Binder design trials against the cell fate regulator YmcA (YheA/YmcA/DUF963 family) from Loigolactobacillus

Target sequence: MAQTHLDQQSQQELARLCHLLQEDDTIKRYQKIARQVKQNAQLAQLQTDLKQAQKAIVNDDYYQKPKAANKARQTADQLQQKLDQHPLTQTYRQALADANDTLEMVTTELQQQVDALIEKGRTDGATKDQSNTNDGPI
Starting binder, an 83-residue minibinder and the first current lead: QEITFTDAEIEDDGDYLEFTLTDANGNTTTAEYDKETRELRVPDPDFEGEYFRIRFKPSPLGDEKLEYLLIALVKIIVPLIAQ

Every structure and every binding outcome on this page is computed by a model; none of it is measured.

Trial 1. Two changes are made together, F56->S in the binder's strand 5 and Y68->I in its helix. The entry for F56->S + Y68->I lists its predicted effect on binding as null, and the current lead stays as it is. Binder F56 packs on target T107 and Q111, and S56 has no lasting contact with the target. Binder Y68 packs on target T4 and H5, while I68 only brushes L6. Elsewhere, binder K65, L69 and I76 pick up target V114, Q111 and L17, which may offset part of what is lost. Small, polar serine cannot fill the space of a phenylalanine, yet the model sees no clear cost.

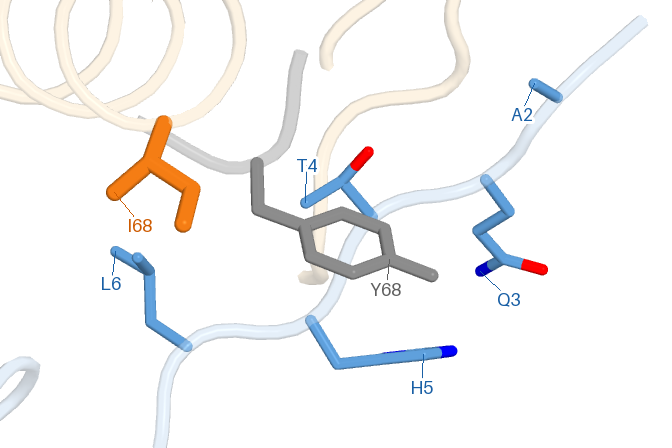
Close-up of Y68->I, with the old side chain in gray, the new one in orange and target residues A2, Q3, T4, H5 and L6 in blue. In every panel, a dashed line is a polar contact in that particular model; a bond that most other predictions lack is treated as absent in the text.

Trial 2. Four changes go in together: F47->Y in a loop, F52->I and F56->M in strand 5, and L73->F in the helix. Model output for the set: predicted binding to the target about unaltered, so the current lead is kept. Binder Y47 still packs on target V37, T89 and Y92 and adds a hydrogen bond to T89, but gives up Q47 and L83. I52 keeps L96 and L103 and loses Y30, A99 and N100, as might be expected of a smaller side chain with no ring. M56 just reaches Q111, and F73 holds L110 while adding T107. Gains and losses may roughly cancel, but the set cannot be separated into its parts.

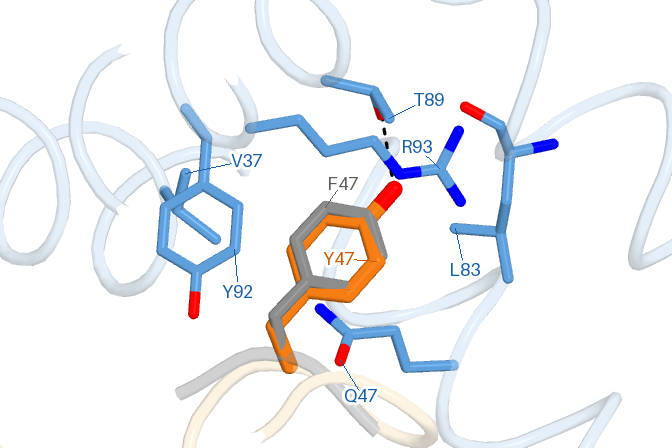
Close-up of F47->Y beside target residues V37, Q47, L83, T89, Y92 and R93.

Trial 3. The changes are E48->P in a loop and F56->L in strand 5. Entry E48->P + F56->L, predicted effect: favorable for binding. Both are carried forward in the new current lead. Binder E48 makes a backbone hydrogen bond to target Q47, and P48 has only a glancing contact there. L56 packs on T107 and Q111 just as F56 does. Binder E64 gains a salt bridge with target R122, while R55 loses its salt bridge with E104. The contacts do not say which change matters. What they do show is that leucine, smaller but still greasy, is enough to keep both partners of position 56.

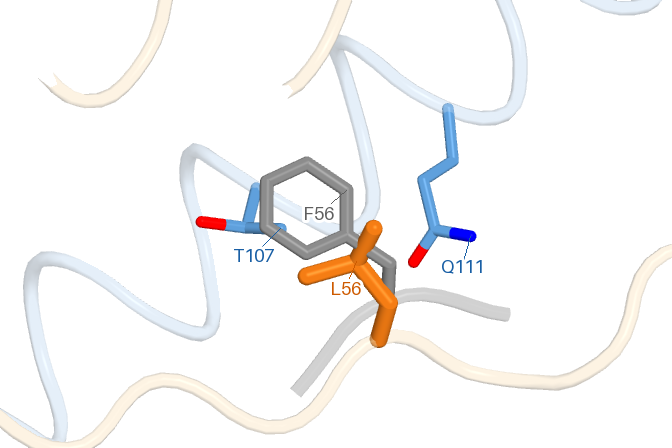
Close-up of F56->L beside target residues T107 and Q111.

Trial 4. D44->N in a loop is paired with I77->V in the helix. The entry for D44->N + I77->V lists its predicted effect on binding as roughly null, and the current lead does not change. Binder D44 hydrogen-bonds target Y30 and Y92; N44 keeps only the bond to Y92. V77 still packs on target L103, as I77 does. Asparagine is polar like aspartate but uncharged, and that may be why part of the contact survives. Valine is only slightly smaller than isoleucine.

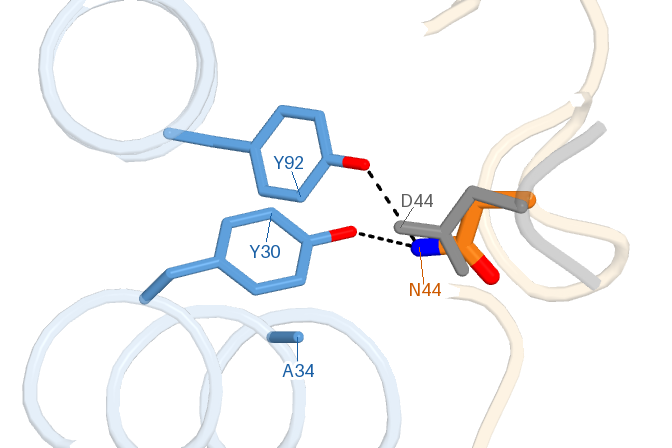
Close-up of D44->N beside target residues Y30, A34 and Y92.

Trial 5. Four changes are tried at once: A8->L in strand 1, D44->E and F47->Y in loops, and I77->L in the helix. Model output for the set: impaired predicted binding to the target, and the current lead stands. Binder E44 keeps the hydrogen bonds to target Y30 and Y92 and also packs on Y92. Y47 holds V37, T89 and Y92 and bonds to T89, but drops L83. L77 still packs on L103, and L8 finds no lasting contact. Nearby, binder F52, I54 and L56 lose target N100, E104 and T107 respectively. The changed positions mostly keep their partners, so the contacts do not explain the drop well, and no single change can be blamed.

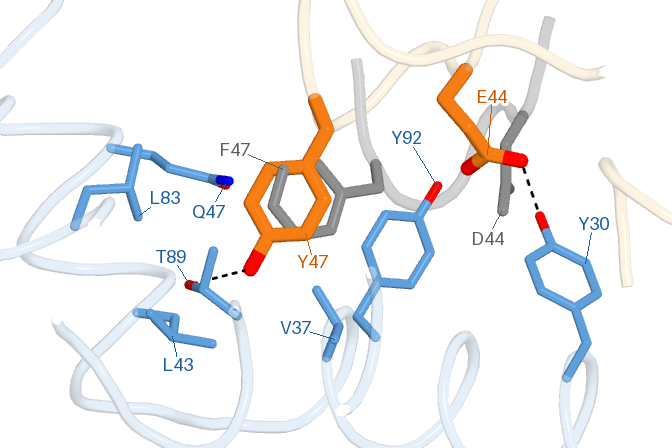
Close-up of F47->Y and D44->E beside target residues Y30, V37, L43, Q47, L83, T89 and Y92.

Trial 6. E50->K in a loop joins L73->R in the helix. Entry E50->K + L73->R, predicted effect: strongly unfavorable for binding. The current lead is retained. Binder E50 packs on target Y92 and R93 and forms a salt bridge with R93. K50 still packs on Y92, but its positive charge now lies close to the positive R93. R73 keeps packing on target T107 and gains hydrogen bonds to T107 and Q111. The likeliest reason for the large drop is the swap of an attraction for a repulsion at R93, though burying a charged arginine in place of leucine could also cost something.

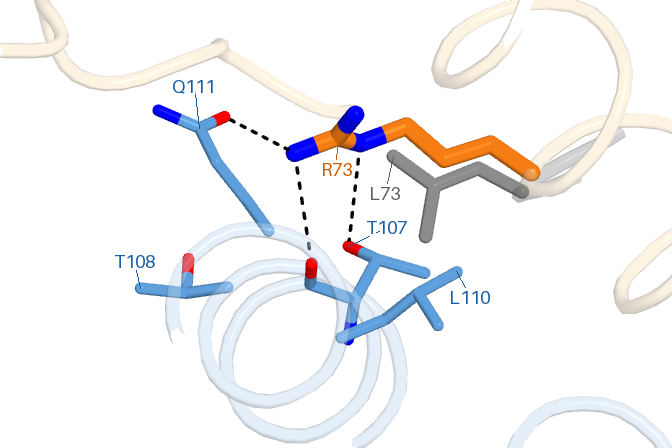
Close-up of L73->R beside target residues T107, T108, L110 and Q111.

Trial 7. R55->M in strand 5 is combined with K75->E in the helix. The entry for R55->M + K75->E lists its predicted effect on binding as close to null, leaving the current lead in place. Binder R55 has only a slight contact with target E104, and M55 has the same. K75 packs on target L14, whereas E75 hardly meets it. Binder F52 also loses A99 and N100. Neither changed residue has a strong partner to lose, which may be why so little happens.

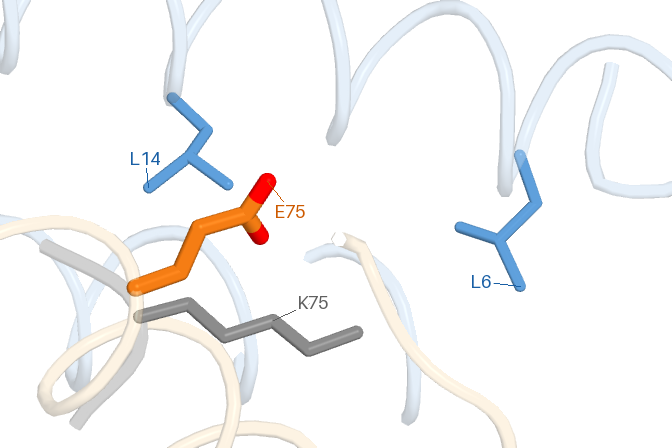
Close-up of K75->E beside target residues L6 and L14.

Trial 8. The changes are A8->L in strand 1, F52->I and I54->R in strand 5, and E64->I in the helix. Model output for the set: impaired predicted binding to the target, and the current lead is kept. Binder I52 holds target L96 and L103 but loses Y30, A99 and N100. R54 gains a salt bridge with E104 and a hydrogen bond to the backbone of N100, while giving up T107. I64 packs on I118 in place of the salt bridge that E64 makes with R122. L8 touches T4 only lightly. New polar contacts at position 54 evidently do not make up for the set's losses, though which loss counts most is unknown.

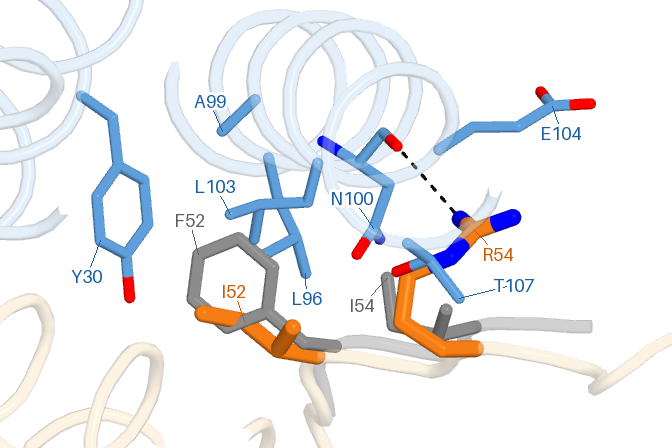
Close-up of I54->R and F52->I beside target residues Y30, L96, A99, N100, L103, E104 and T107.

Trial 9. R53->L in strand 5 comes with I76->L in the helix. Entry R53->L + I76->L, predicted effect: favorable for binding. Both changes pass into the new current lead. Position 53 meets the target through the binder's own backbone, hydrogen-bonded to N100, and that bond is the same with arginine or leucine. Binder I76 packs on target L14, L17 and C18; L76 keeps all three and adds L21. The extra greasy contact may help, but the two changes are not tested apart.

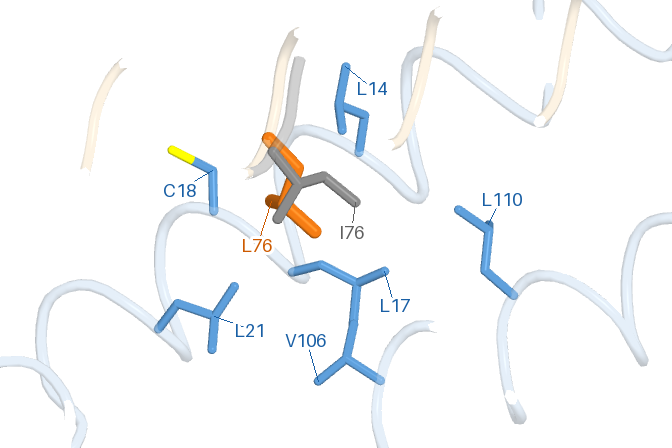
Close-up of I76->L beside target residues L14, L17, C18, L21, V106 and L110.

Trial 10. I10->V in strand 1 and A82->S near the end of the helix are tried together. The entry for I10->V + A82->S lists its predicted effect on binding as about null, and the current lead remains. Neither binder position has a lasting contact with the target before or after. The one loss is elsewhere, where binder E64 no longer packs on target I118. Small changes away from the interface would be expected to do little.

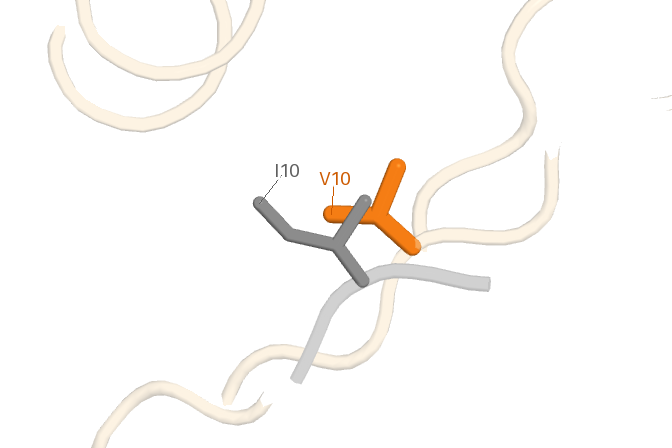
Close-up of I10->V, with no target residue near enough to be drawn.

Trial 11. Four changes are combined: D44->V, E50->H and K57->S in loops, and F52->W in strand 5. Model output for the set: strongly impaired predicted binding to the target, so the current lead is unchanged. Binder V44 cannot hydrogen-bond through its side chain and only grazes target Y30 and Y92, where D44 bonds to both. H50 still packs on Y92 and R93 and hydrogen-bonds R93, but the salt bridge is gone. W52 keeps every partner of F52. S57 loses the backbone hydrogen bond to Q111. The lost polar contacts are the likely cause as a group; their shares are unknown.

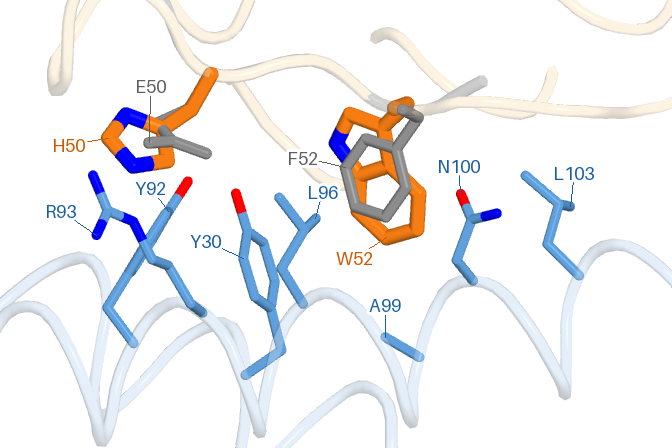
Close-up of F52->W and E50->H beside target residues Y30, Y92, R93, L96, A99, N100 and L103.

Trial 12. P48->L in a loop is paired with L53->Y in strand 5. Entry P48->L + L53->Y, predicted effect: unfavorable for binding. The current lead holds. Binder P48 packs on target Q47; L48 makes a backbone hydrogen bond to Q47 and packs on L50 and K51. Y53 keeps the backbone bond to N100. Binder F52, however, loses A99 and N100. The changed positions gain contact overall, so the contacts give no clear reason for the result.

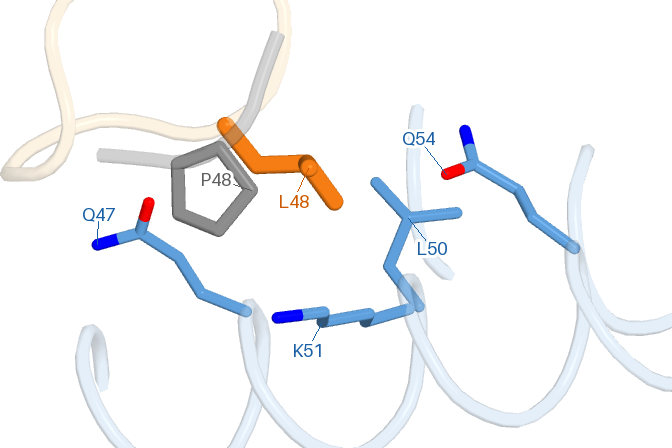
Close-up of P48->L beside target residues Q47, L50, K51 and Q54.

Trial 13. D46->V in a loop goes with A72->V in the helix. The entry for D46->V + A72->V lists its predicted effect on binding as nearly null, and the current lead is not replaced. Binder D46 packs on target K38, while V46 packs on A34, V37 and K38. V72 packs on L14, which A72 scarcely meets. Against these gains, binder E50 loses its packing on Y92 and R93. The greasier side chains may simply trade one set of contacts for another.

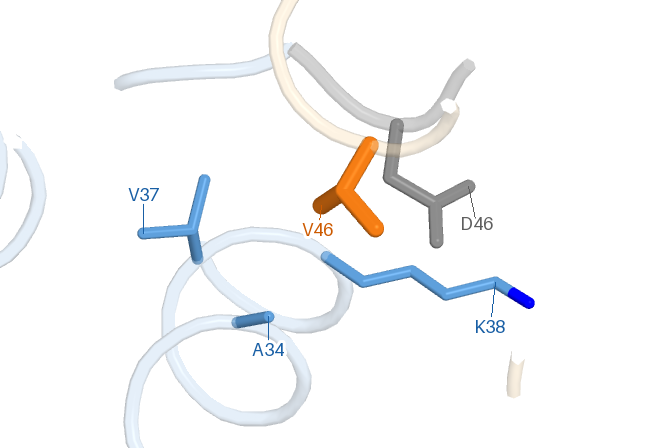
Close-up of D46->V beside target residues A34, V37 and K38.

Trial 14. The changes are D46->V and L61->M in loops, L53->R in strand 5 and L76->I in the helix. Model output for the set: predicted binding to the target about unaltered, and the current lead stays. Binder V46 again packs on target A34, V37 and K38. R53 keeps the backbone bond to N100. I76 holds only L14, losing L17, C18 and L21, and M61 packs on V114 after giving up D115, I118, E119 and R122. Positions 53 and 76 are back to their starting residues here without a clear penalty, though the other two changes may be masking one.

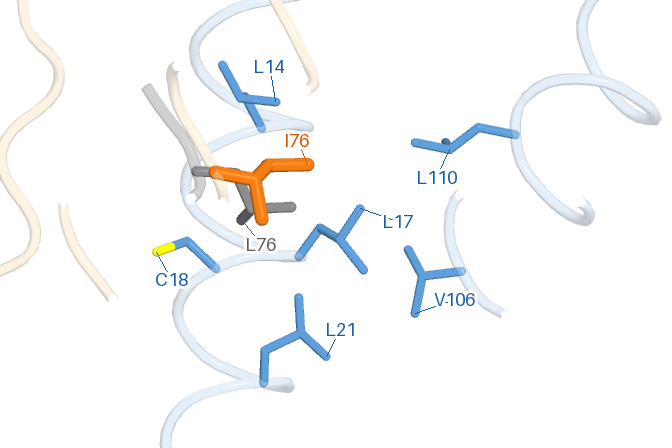
Close-up of L76->I beside target residues L14, L17, C18, L21, V106 and L110.

Trial 15. Four helix changes are made together: E64->Q, L73->Q, I77->V and L80->F. Entry E64->Q + L73->Q + I77->V + L80->F, predicted effect: strongly unfavorable for binding. The current lead is kept. Binder Q64 still packs on target I118 but, being uncharged, loses the salt bridge with R122. Q73 gains a hydrogen bond to T107 and loses L110. V77 keeps L103. F80 packs on L21, Q22, I27 and L103 as L80 does, but the backbone hydrogen bond to Q31 is gone. Several losses coincide, and none can be singled out.

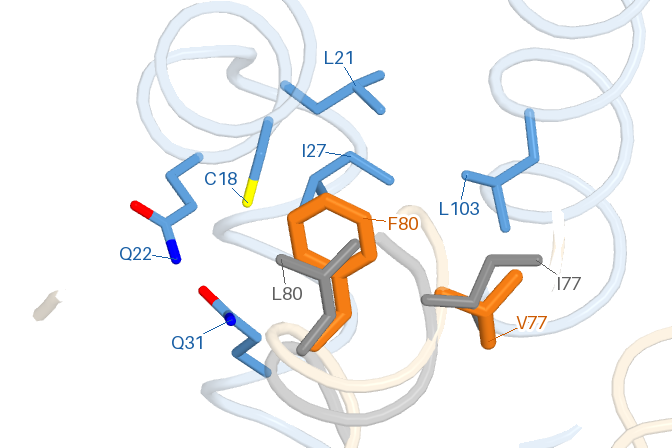
Close-up of L80->F and I77->V beside target residues C18, L21, Q22, I27, Q31 and L103.

Trial 16. E50->L in a loop is joined by Y68->R in the helix. The entry for E50->L + Y68->R lists its predicted effect on binding as unfavorable, and the current lead remains. Binder L50 packs on target Y92 and L96 but has no charge to pair with R93. R68 gives up L6 and only skims I138. Binder F52 also loses A99 and N100. The missing salt bridge is a plausible reason, but the change at 68 is not ruled out.

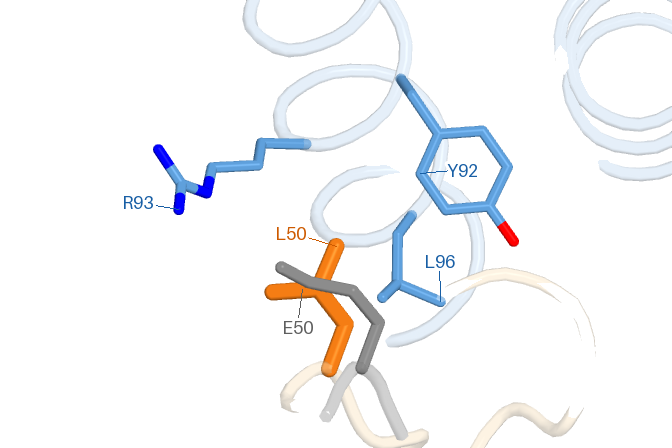
Close-up of E50->L beside target residues Y92, R93 and L96.

Trial 17. The changes are E2->N in a loop, E9->R and I10->V in strand 1, and L69->F in the helix. Model output for the set: improved predicted binding to the target. All four enter the new current lead. Binder positions 2, 9 and 10 have no lasting contact with the target before or after. F69 packs on target L110, Q111 and V114, the same three as L69. Binder L56 regains Q111 and P60 gains D115, while L61 trades D115 and E119 for V114. A larger aromatic ring may fill this greasy patch better, but the contacts do not settle which change helps.

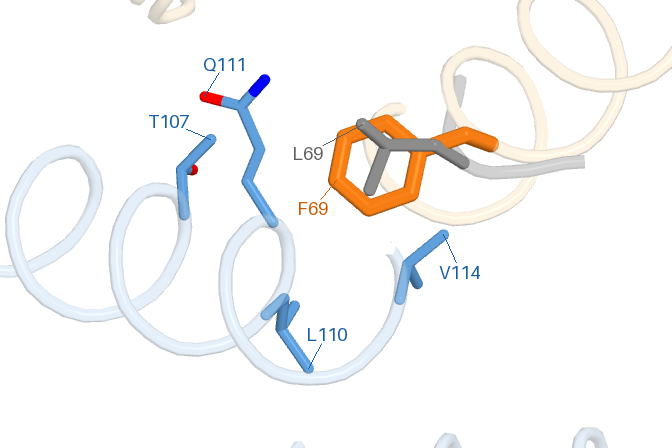
Close-up of L69->F beside target residues T107, L110, Q111 and V114.

The overall best design is the lead from trial 17, which is predicted to bind far better than the start. It carries E2->N, E9->R, I10->V, E48->P, R53->L, F56->L, L69->F and I76->L.

Final design: QNITFTDARVEDDGDYLEFTLTDANGNTTTAEYDKETRELRVPDPDFPGEYFLIRLKPSPLGDEKLEYFLIALVKLIVPLIAQ

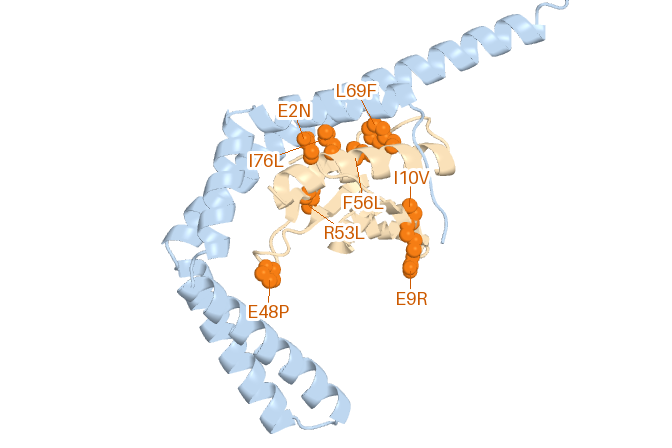
The whole final complex, with the target in pale blue, the binder in pale orange and the side chains that differ from the start as orange spheres.

What this target wants from a binder

The predictions favor a greasy helix face bordered by a few well-placed charges. On the binder's helix, L76, I77 and L80 meet target L14, L17, C18, L21, I27 and L103, while F69 and L73 cover T107, L110, Q111 and V114. Leucine, isoleucine or valine, and phenylalanine at 69, suit these places. Polar or charged residues at 73 appear only in sets that fare far worse. In strand 5, F52, I54 and L56 continue the greasy surface, although even serine at 56 is tolerated in one pair.

At the edge, the predictions favor an acid at binder position 50, facing target R93: lysine, histidine and leucine there all come in losing sets. D44, bonded to target Y30 and Y92, is best kept polar; asparagine passes, while valine falls in a set that fares far worse. Position 46 accepts valine, and position 53 bonds through its backbone, so its side chain seems less constrained, though tyrosine sits in a losing pair. Proline at 48 is in the lead, but its own effect is not isolated.

The main things to avoid are a positive charge beside R93 and the loss of several polar contacts at once. Because every trial combines changes, these are leanings to test one at a time, not settled rules.